Reshaping an antibody Fv against peptidyl-prolyl cis-trans isomerase C

An arginine on a surface loop, its positive charge right beside a phenylalanine ring, was the most distinctive residue of this site on peptidyl-prolyl cis-trans isomerase C. The binder was an antibody Fv made of a heavy (VH) and a light (VL) variable domain. Every structure and outcome described here was computed, and none was confirmed by experiment.

Target sequence: MARASARHILVKTREEAEKLKQRLEKGEDFAVLAKKYSLCPSKKQGGDLGEFGPGQMVKAFDDVVFKKALLTIHGPVKTRFGFHLIQTLYRS

Starting Fv: VH: EVKLHQSGAELVNPGASVKISCKAPGYSSTINTIEWVKQRPGHGLEWIGEIILHFGWKNYNEKFKDKATFTADTSSNTAYMQLSSLTSDDSAVYYCAKDFLLYWGQGTTVTVSS VL: DIELTQSPSSMYASLGERVTITCKASQDVDDDLNWFQQKPGKSPKTLIYHATKLMDGVPSRFSGSGSGQDYSLIISSLEFEDMGIYYCLQQASITLTFGGGTKLELK

Predicted starting complex, target first:
């Protein structure tokens, strides 16, 4: 059974997400930016969501975690909660 | 297939409260998202809201925000919905569902009597 | 809120017929659409998630299609056990909404 671990930063607008993505690409720490800017309570754990299986997240999030490259920062990904920057840490 | 077990039928007086439980089997994954749905004859299915543990959120349909309260106990893998200030309009079958409405409970019938 | 309009609201069909049920959303739901079956006296059962993905244990005669605002549930060859009410659900907005249902009865 497939499992994955991921972390994310959730913000309200695409523009905010794109600015944070550029900062991550320039080497700023994902956990630090999550703690400072994320709207999700997971910010307290640096954006870490722990482990989950396929179908346990909304489709757009699920597609990134189970289909796209590990360790790359993906996004902005729109969901009904806002805009996400997502990094899949591992997948089995 | 993972199934949710809901507490039994309730017969309650107007103005009272009821608390419905929704438990995942002990060997299944820990609950992360539980949705609550109301069904009355002639009214189809209405989404009441959800509790999303991964995000630490409770999202309520505006129609139900003053009616329903969600809680969860992760140590017992059980979610709860409390309905307050019951009226005859609250008589319905209430379902819980898991993982963004992929798995459903058997339903709990609430009957508000006079 | 996103409105989902199901068509038809009810229908009769014969065993072995191909049945198509549609769900039209008032705005793009980006494949965040599920299909459910509810038999008399039973809880809903999820058939399809993410518009096209079959739940485990659902017969292969069921399929989903569509995109954007327009989605369909297809039963390729109707069986007696397929009678019931079918609902669609969108999860594209913060408030989730169901379609009004389609009652499927044997002719």
């Amino acid at each position: 059974m497939a499992r994955a671990s991921a972390r994310h930063i959730l913000v309200k607008t695409r523009e905010e997400a794109e600015k944070l993505k550029q900062r991550l690409e320039k080497g700023e720490d994902f956990a630090v930016l999550a703690k400072k800017y994320s709207l999700c309570p997971s910010k307290k754990q640096g954006g870490d969501l722990g482990e989950f299986g396929p179908g346990q997240m909304v489709k757009a999030f699920d597609d990134v975690v189970f289909k796209k490259a590990l360790l790359t920062i993906h996004g902005p990904v729109k969901t009904r909660f806002g805009f996400h920057l997502i990094q899949t840490l591992y997948r089995s | 297939e993972v199934k949710l077990h809901q507490s039994g039928a309730e017969l309650v007086n107007p103005g009272a409260s009821v608390k419905i439980s929704c438990k995942a089997p002990g060997y299944s994954s820990t609950i992360n998202t539980i949705e609550w749905v109301k069904q009355r004859p002639g009214h189809g299915l209405e989404w009441i809201g959800e509790i999303i543990l991964h995000f630490g959120w409770k999202n309520y349909n505006e129609k139900f925000k003053d009616k329903a309260t969600f809680t969860a106990d992760t140590s017992s893998n059980t979610a709860y919905m409390q309905l307050s200030s019951l009226t005859s309009d609250d008589s319905a079958v209430y379902y819980c569902a898991k993982d963004f409405l992929l798995y459903w409970g058997q339903g709990t019938t609430v009957t508000v009597s006079s | 809120d996103i409105e989902l309009t199901q068509s038809p609201s009810s229908m009769y069909a014969s065993l072995g017929e191909r049945v198509t049920i549609t769900c039209k959303a008032s705005q793009d739901v980006d494949d965040d659409l599920n299909w459910f079956q509810q038999k008399p006296g039973k809880s809903p059962k999820t058939l399809i998630y993410h518009a096209t993905k079959l739940m485990d244990g659902v017969p292969s005669r069921f399929s989903g299609s569509g995109s954007g605002q327009d989605y369909s549930l297809i039963i390729s060859s109707l069986e007696f056990e397929d009678m019931g009410i079918y609902y669609c659900l969108q999860q594209a907005s913060i408030t989730l909404t169901f379609g009004g249902g389609t009652k499927l009865e044997l002719k």

Numbering ran sequentially along each chain and followed no antibody scheme. Binder residues are marked VH or VL, and unmarked residues belong to the target.

In the starting model, the arginine, Arg80, formed a salt bridge with VH Glu50 and lay against VL Leu96. Its neighbour Phe81 met VH Ile52, VH Phe55 and VH Trp57. The third heavy-chain binding loop, CDR-H3, covered Gly55 through Val58, while light-chain loops gathered around Lys59. Each mutant was compared with the parent, meaning the best design up to that point.

1. The first replacement was VL Ile94Arg, in CDR-L3, where the isoleucine only grazed the target's Arg80. Predicted binding was reduced, and the starting design remained the parent. The mutant could not be placed on the target with confidence, so there were no new contacts to inspect. Repulsion between the two arginines was a plausible cause.

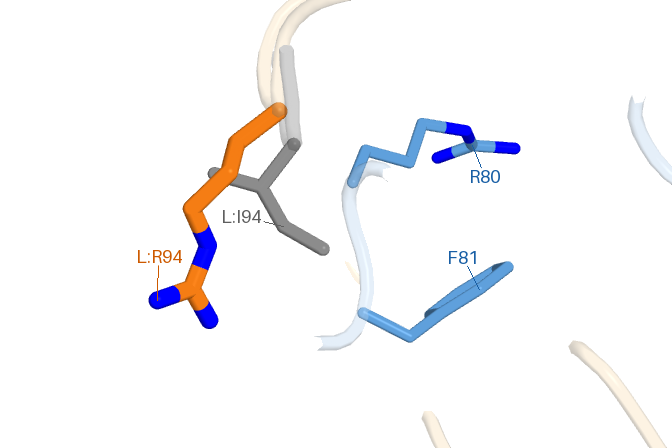
VL Ile94Arg is shown with the old side chain in gray, the new one in orange, and target Arg80 and Phe81 in blue. In every panel, a dashed line is a polar contact in that particular model; the text follows the consensus of the predictions, so the two can differ.

2. VL Asp31Trp and VL Gln91Tyr introduced two aromatic rings. The aspartate had rested against Lys59, and the glutamine had made marginal contact with Arg80. This mutant underperformed the parent in silico and gave no reliable complex. Added bulk or the loss of a negative charge near the lysine may have been responsible.

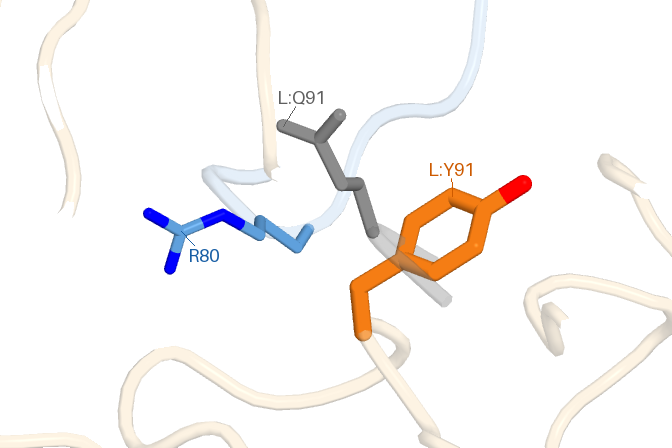
VL Gln91Tyr is shown beside target Arg80.

3. VL Leu96Asp put an acid in place of the leucine that lay against Arg80. Predicted affinity was far lower, and the binding geometry became uncertain. An aspartate might seem a natural partner for arginine, but Arg80 already had one in VH Glu50. The leucine probably supplied nonpolar packing along the arginine's long side chain, which a short, charged group could not provide.

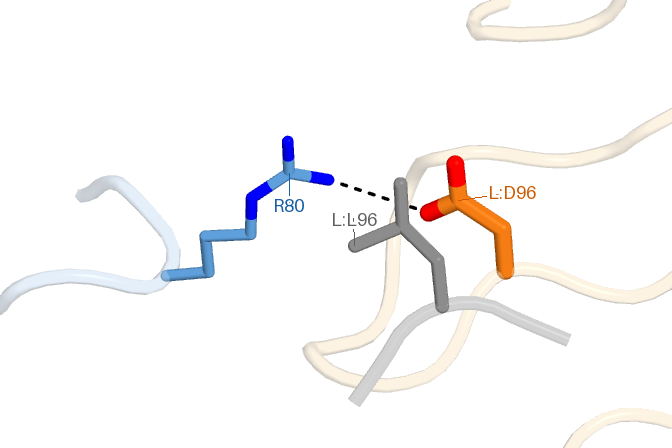
VL Leu96Asp appears with target Arg80.

4. This mutant combined VH Ile52Asn, VH Asn59Ser, VL Asp31Glu and VL Ala92Leu. The isoleucine had leaned on Phe81 and the aspartate on Lys59, while the asparagine and alanine only brushed Phe81 and Arg80, respectively. Predicted binding was weaker. No trustworthy structure emerged, and although losing hydrophobic cover on Phe81 was a reasonable suspect, no single replacement could be blamed.

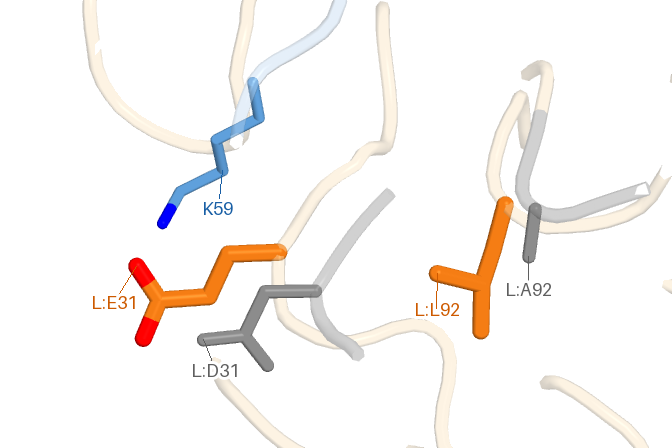
VL Asp31Glu and VL Ala92Leu are drawn with target Lys59.

5. VH Glu50Phe replaced the salt-bridge partner of Arg80, and VL Asp32Ser replaced an acid lying against Lys59. Together they were predicted to diminish binding. The Fv found no well-defined position, perhaps because two positive target residues had each lost a negative neighbour.

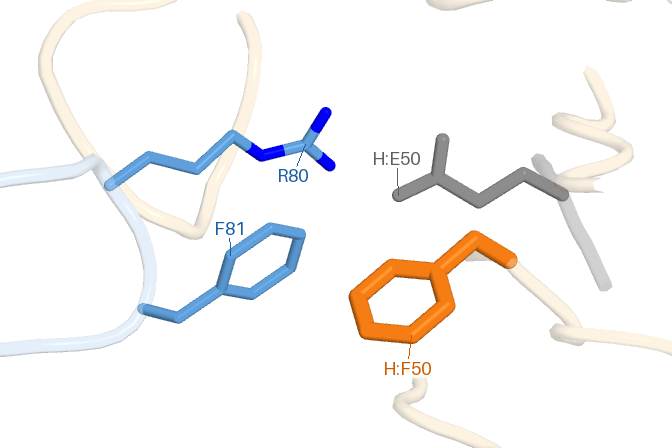
VH Glu50Phe is shown near target Arg80 and Phe81.

6. VL Ser93Thr and VL Ile94Thr changed adjacent residues at the fringe of Arg80. Predicted binding was essentially unchanged, so the parent was kept. Both threonines stayed peripheral, and a new contact between VH Trp57 and Cys40 brought no net benefit. This part of CDR-L3 appeared to tolerate small, neutral side chains.

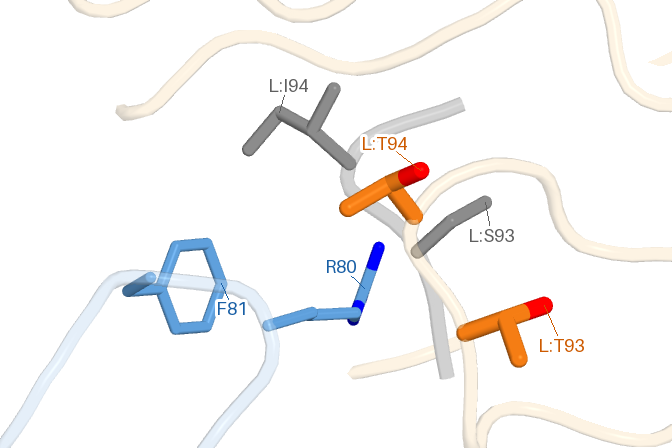
VL Ile94Thr and VL Ser93Thr appear with target Arg80 and Phe81.

7. VH Gly56Asp came with VL Ser93Gly, VL Ile94Arg and VL Leu96Gly. The original glycine had scarcely reached Pro41, and of the three light-chain residues only the leucine had pressed on Arg80. Predicted affinity was lower, with no dependable model of the complex. The mutant repeated the unfavorable arginine of mutant 1 and again removed the leucine, and its new glycines may also have loosened the loop.

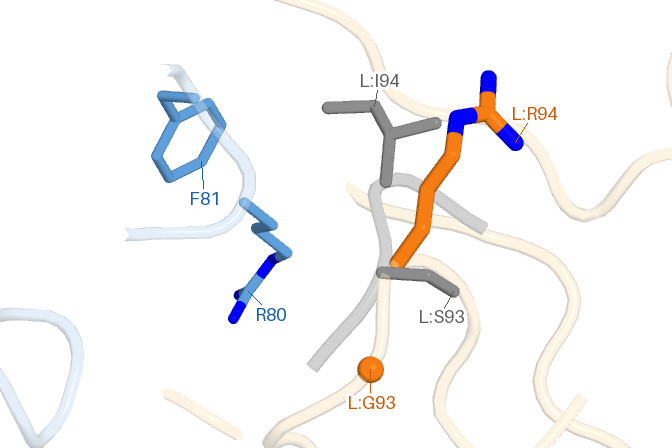
VL Ile94Arg and VL Ser93Gly are drawn beside target Arg80 and Phe81.

8. VH His54Arg was paired with VL Ile94Tyr. The histidine, in CDR-H2, had made only glancing contact with Cys40, Ser42, Leu49 and Met57, as the isoleucine had with Arg80. Predicted binding was improved, and this mutant became the parent. VH Arg54 hydrogen-bonded to the backbone of Leu49, VH Trp57 settled against Cys40, and the tyrosine remained at the edge of Arg80. The arginine's longer reach offered the most visible explanation, though it was not tested alone.

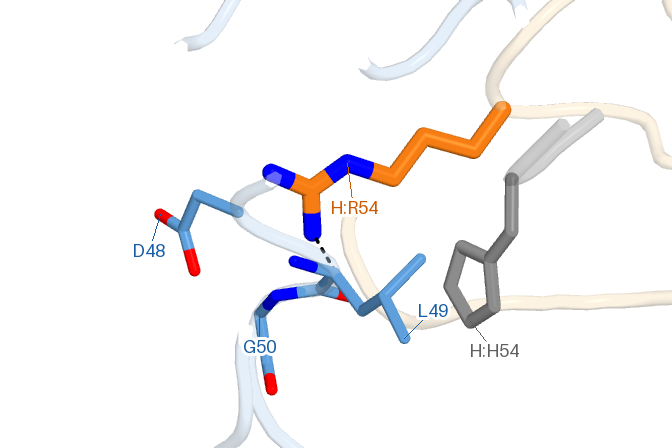
VH His54Arg is shown with target Asp48, Leu49 and Gly50, the earlier binder superimposed on the mutant's pose.

9. VH Asp99Ser and VL Asp31Gly removed two acids, the first hydrogen-bonded to Gln56 and the second resting on Lys59. The mutant performed about as well as the parent in silico and was not carried forward. The serine touched Gln56 without the hydrogen bond, and the glycine hardly reached Lys59. Gains elsewhere may have compensated, as VH Phe100 met Phe81 and VL His50 hydrogen-bonded to the Met57 backbone.

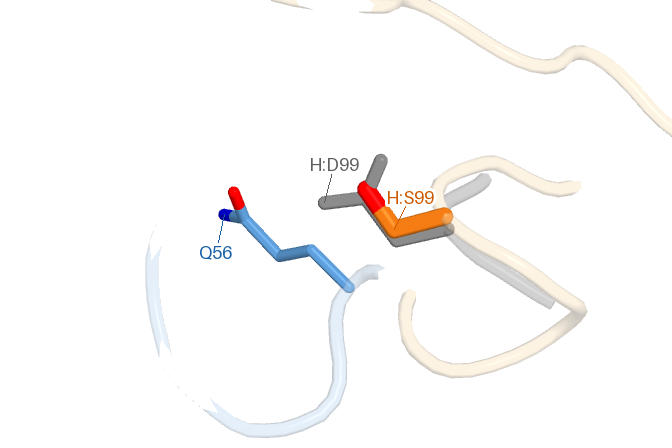
VH Asp99Ser appears beside target Gln56.

10. VH Glu50Gln neutralized the partner of Arg80, while VL Lys53Tyr removed a positive charge close to the target's Lys67. Predicted binding was much weaker, and no convincing arrangement was found. Glutamine has nearly the shape of glutamate but cannot form a salt bridge. Taken with mutant 5, this suggested that the charge at VH 50 mattered, although both mutants carried a second replacement.

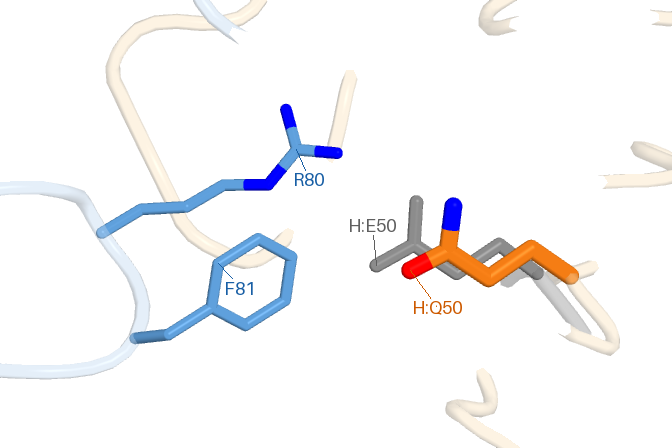
VH Glu50Gln is drawn with target Arg80 and Phe81.

11. VH Phe100Leu trimmed the CDR-H3 residue that lay across Gln56, Met57 and Val58. This single replacement was predicted to boost binding and was carried forward. The leucine kept all three contacts. Around it, the backbone of VH Ile31 hydrogen-bonded to Gln56, VL Asp32 reached Val58, and VL His50 hydrogen-bonded to the Met57 backbone. A smaller hydrophobic side chain seemingly let the neighbouring loops fit more closely.

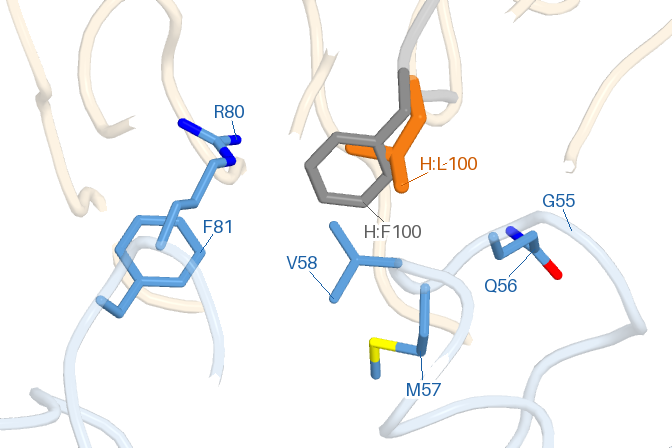
VH Phe100Leu is shown among target Gly55, Gln56, Met57, Val58, Arg80 and Phe81.

12. VH Leu102Tyr was combined with VL Asp30Asn, VL Tyr94Arg and VL Leu96Ser. In the parent, VH Leu102 sat on Gly55, VL Asp30 skimmed Lys59, and VL Leu96 flanked Arg80, to which the backbone of VL Tyr94 now made a hydrogen bond. Predicted binding was sharply reduced. The complex was too uncertain to interpret, but an arginine at VL 94 and removal of VL Leu96 had each been unfavorable alone, and a ring may have crowded Gly55.

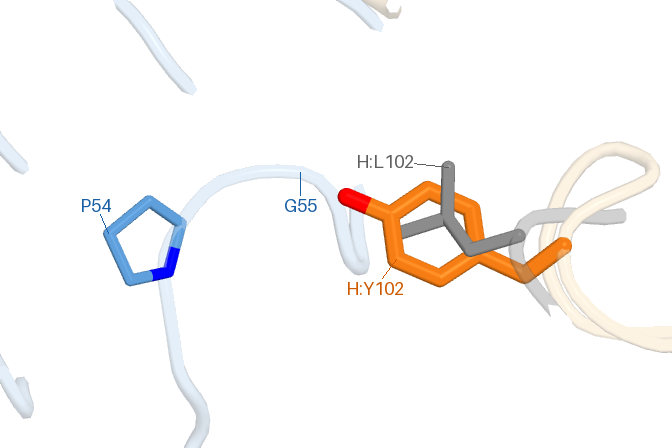
VH Leu102Tyr appears with target Pro54 and Gly55.

13. VH Ile31Phe and VL Asp32Glu enlarged two residues while preserving their character. The isoleucine, in CDR-H1, had touched Leu49 and Phe52 and bonded through its backbone to Gln56. The aspartate had contacted Val58 and Lys59, hydrogen-bonding to the lysine's backbone. The mutant outperformed the parent in silico and took its place. Those contacts all survived, while the phenylalanine added Met57 and a backbone-to-backbone hydrogen bond with Glu51, and the glutamate added a bond to the Ala60 backbone. VL His50 and VL Gln91 also closed on Val58, and VL Tyr94 on Phe81. Greater reach at either position, or both, probably helped.

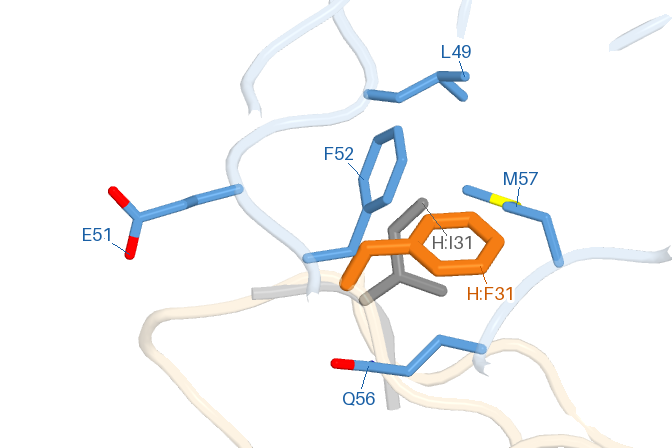
VH Ile31Phe is drawn with target Leu49, Glu51, Phe52, Gln56 and Met57.

14. VH Phe55Met substituted a flexible chain for a ring that by now rested on Pro41, Ser42, Gln45 and Leu49. Predicted affinity was much lower, and the parent stood. The methionine touched Cys40, Pro41 and Ser42 but missed Gln45 and Leu49. VH Arg54 lost the Asp48 salt bridge and Leu49 contact it had in the parent, and VH Phe31 lost its bond to Gln56. A new salt bridge from VL Asp31 to Lys59 did not make up the difference. The rigid ring apparently helped hold its neighbours in place.

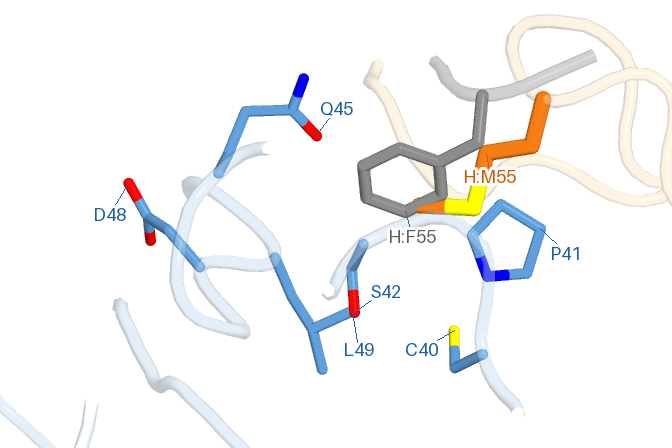
VH Phe55Met is shown with target Cys40, Pro41, Ser42, Gln45, Asp48 and Leu49.

15. VH Thr30Pro changed a residue in faint contact with Arg3 and Glu51, and VH Leu102Phe changed the one covering Gly55. The pair was predicted to diminish binding greatly, leaving no reliably docked structure. Proline may have distorted CDR-H1, or an aromatic ring may have fitted poorly against Gly55, as suspected in mutant 12.

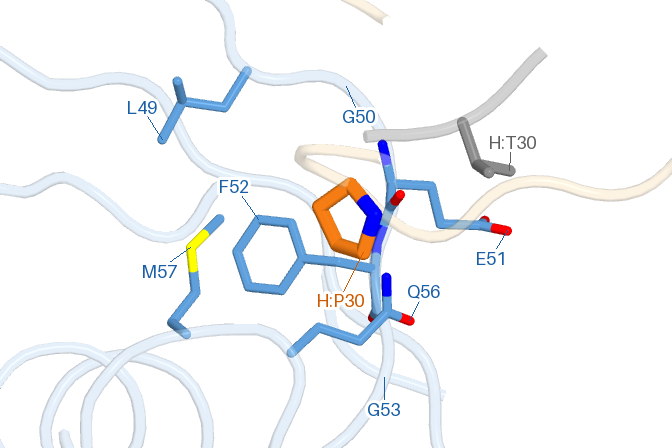
VH Thr30Pro is shown with target Leu49 through Gly53, Gln56 and Met57, the mutant superimposed on the parent's pose.

16. VH Thr30Asn, VH Glu50Asp and VH Leu102Met came with VL Ser93Thr. The glutamate had bridged to Arg80 and the leucine had covered Gly55, whereas the threonine had only grazed Arg3 and Glu51, and the serine Arg80. Predicted binding was stronger, and all four replacements were kept. The aspartate preserved the salt bridge, the methionine stayed on Gly55, and the other two remained peripheral. The only added contact was VH Asn59 against Phe81, so the contacts did not clearly explain the gain.

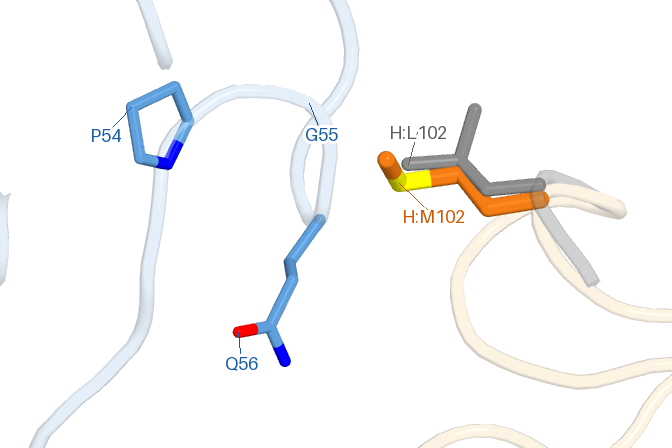
VH Leu102Met appears beside target Pro54, Gly55 and Gln56.

Mutant 16 was the best design overall, with far stronger predicted binding than the starting Fv. It carried Thr30Asn, Ile31Phe, Glu50Asp, His54Arg, Phe100Leu and Leu102Met in VH, and Asp32Glu, Ser93Thr and Ile94Tyr in VL. Its interface was modelled with confidence, although VL Lys53 still sat near the like-charged Lys67.

Final Fv: VH: EVKLHQSGAELVNPGASVKISCKAPGYSSNFNTIEWVKQRPGHGLEWIGDIILRFGWKNYNEKFKDKATFTADTSSNTAYMQLSSLTSDDSAVYYCAKDLLMYWGQGTTVTVSS VL: DIELTQSPSSMYASLGERVTITCKASQDVDDELNWFQQKPGKSPKTLIYHATKLMDGVPSRFSGSGSGQDYSLIISSLEFEDMGIYYCLQQATYTLTFGGGTKLELK

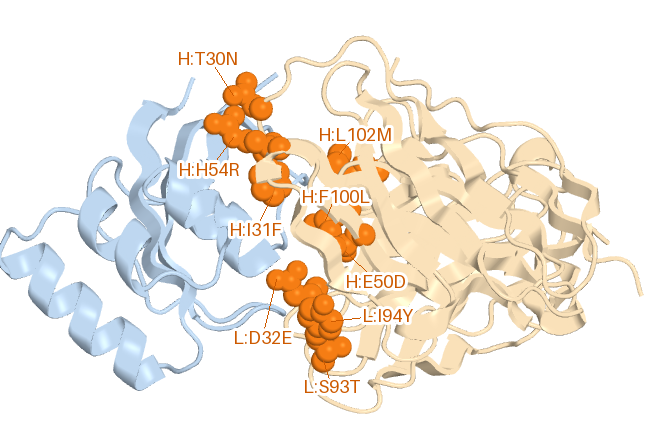
The whole final complex is shown with the target in pale blue, the binder in pale orange, and side chains that differ from the start as orange spheres.

Around Arg80, the predictions favored a binder offering both charge and nonpolar packing: an acid at VH 50 and leucine at VL 96, with VH Trp57 and VL Tyr94 against neighbouring Phe81. Along Gly55 to Ala60, they favored leucine over phenylalanine at VH 100, leucine or methionine at VH 102, and a glutamate at VL 32 that reached the target's backbone. Around Leu49, they favored phenylalanines at VH 31 and VH 55, with an arginine at VH 54 to meet Asp48.

The clearest things to avoid, each predicted to weaken binding on its own, were arginine at VL 94, aspartate at VL 96 and methionine at VH 55. Neutral residues at VH 50, aromatic rings at VH 102 and proline at VH 30 also appeared only in mutants with weaker predicted binding, though always alongside other replacements.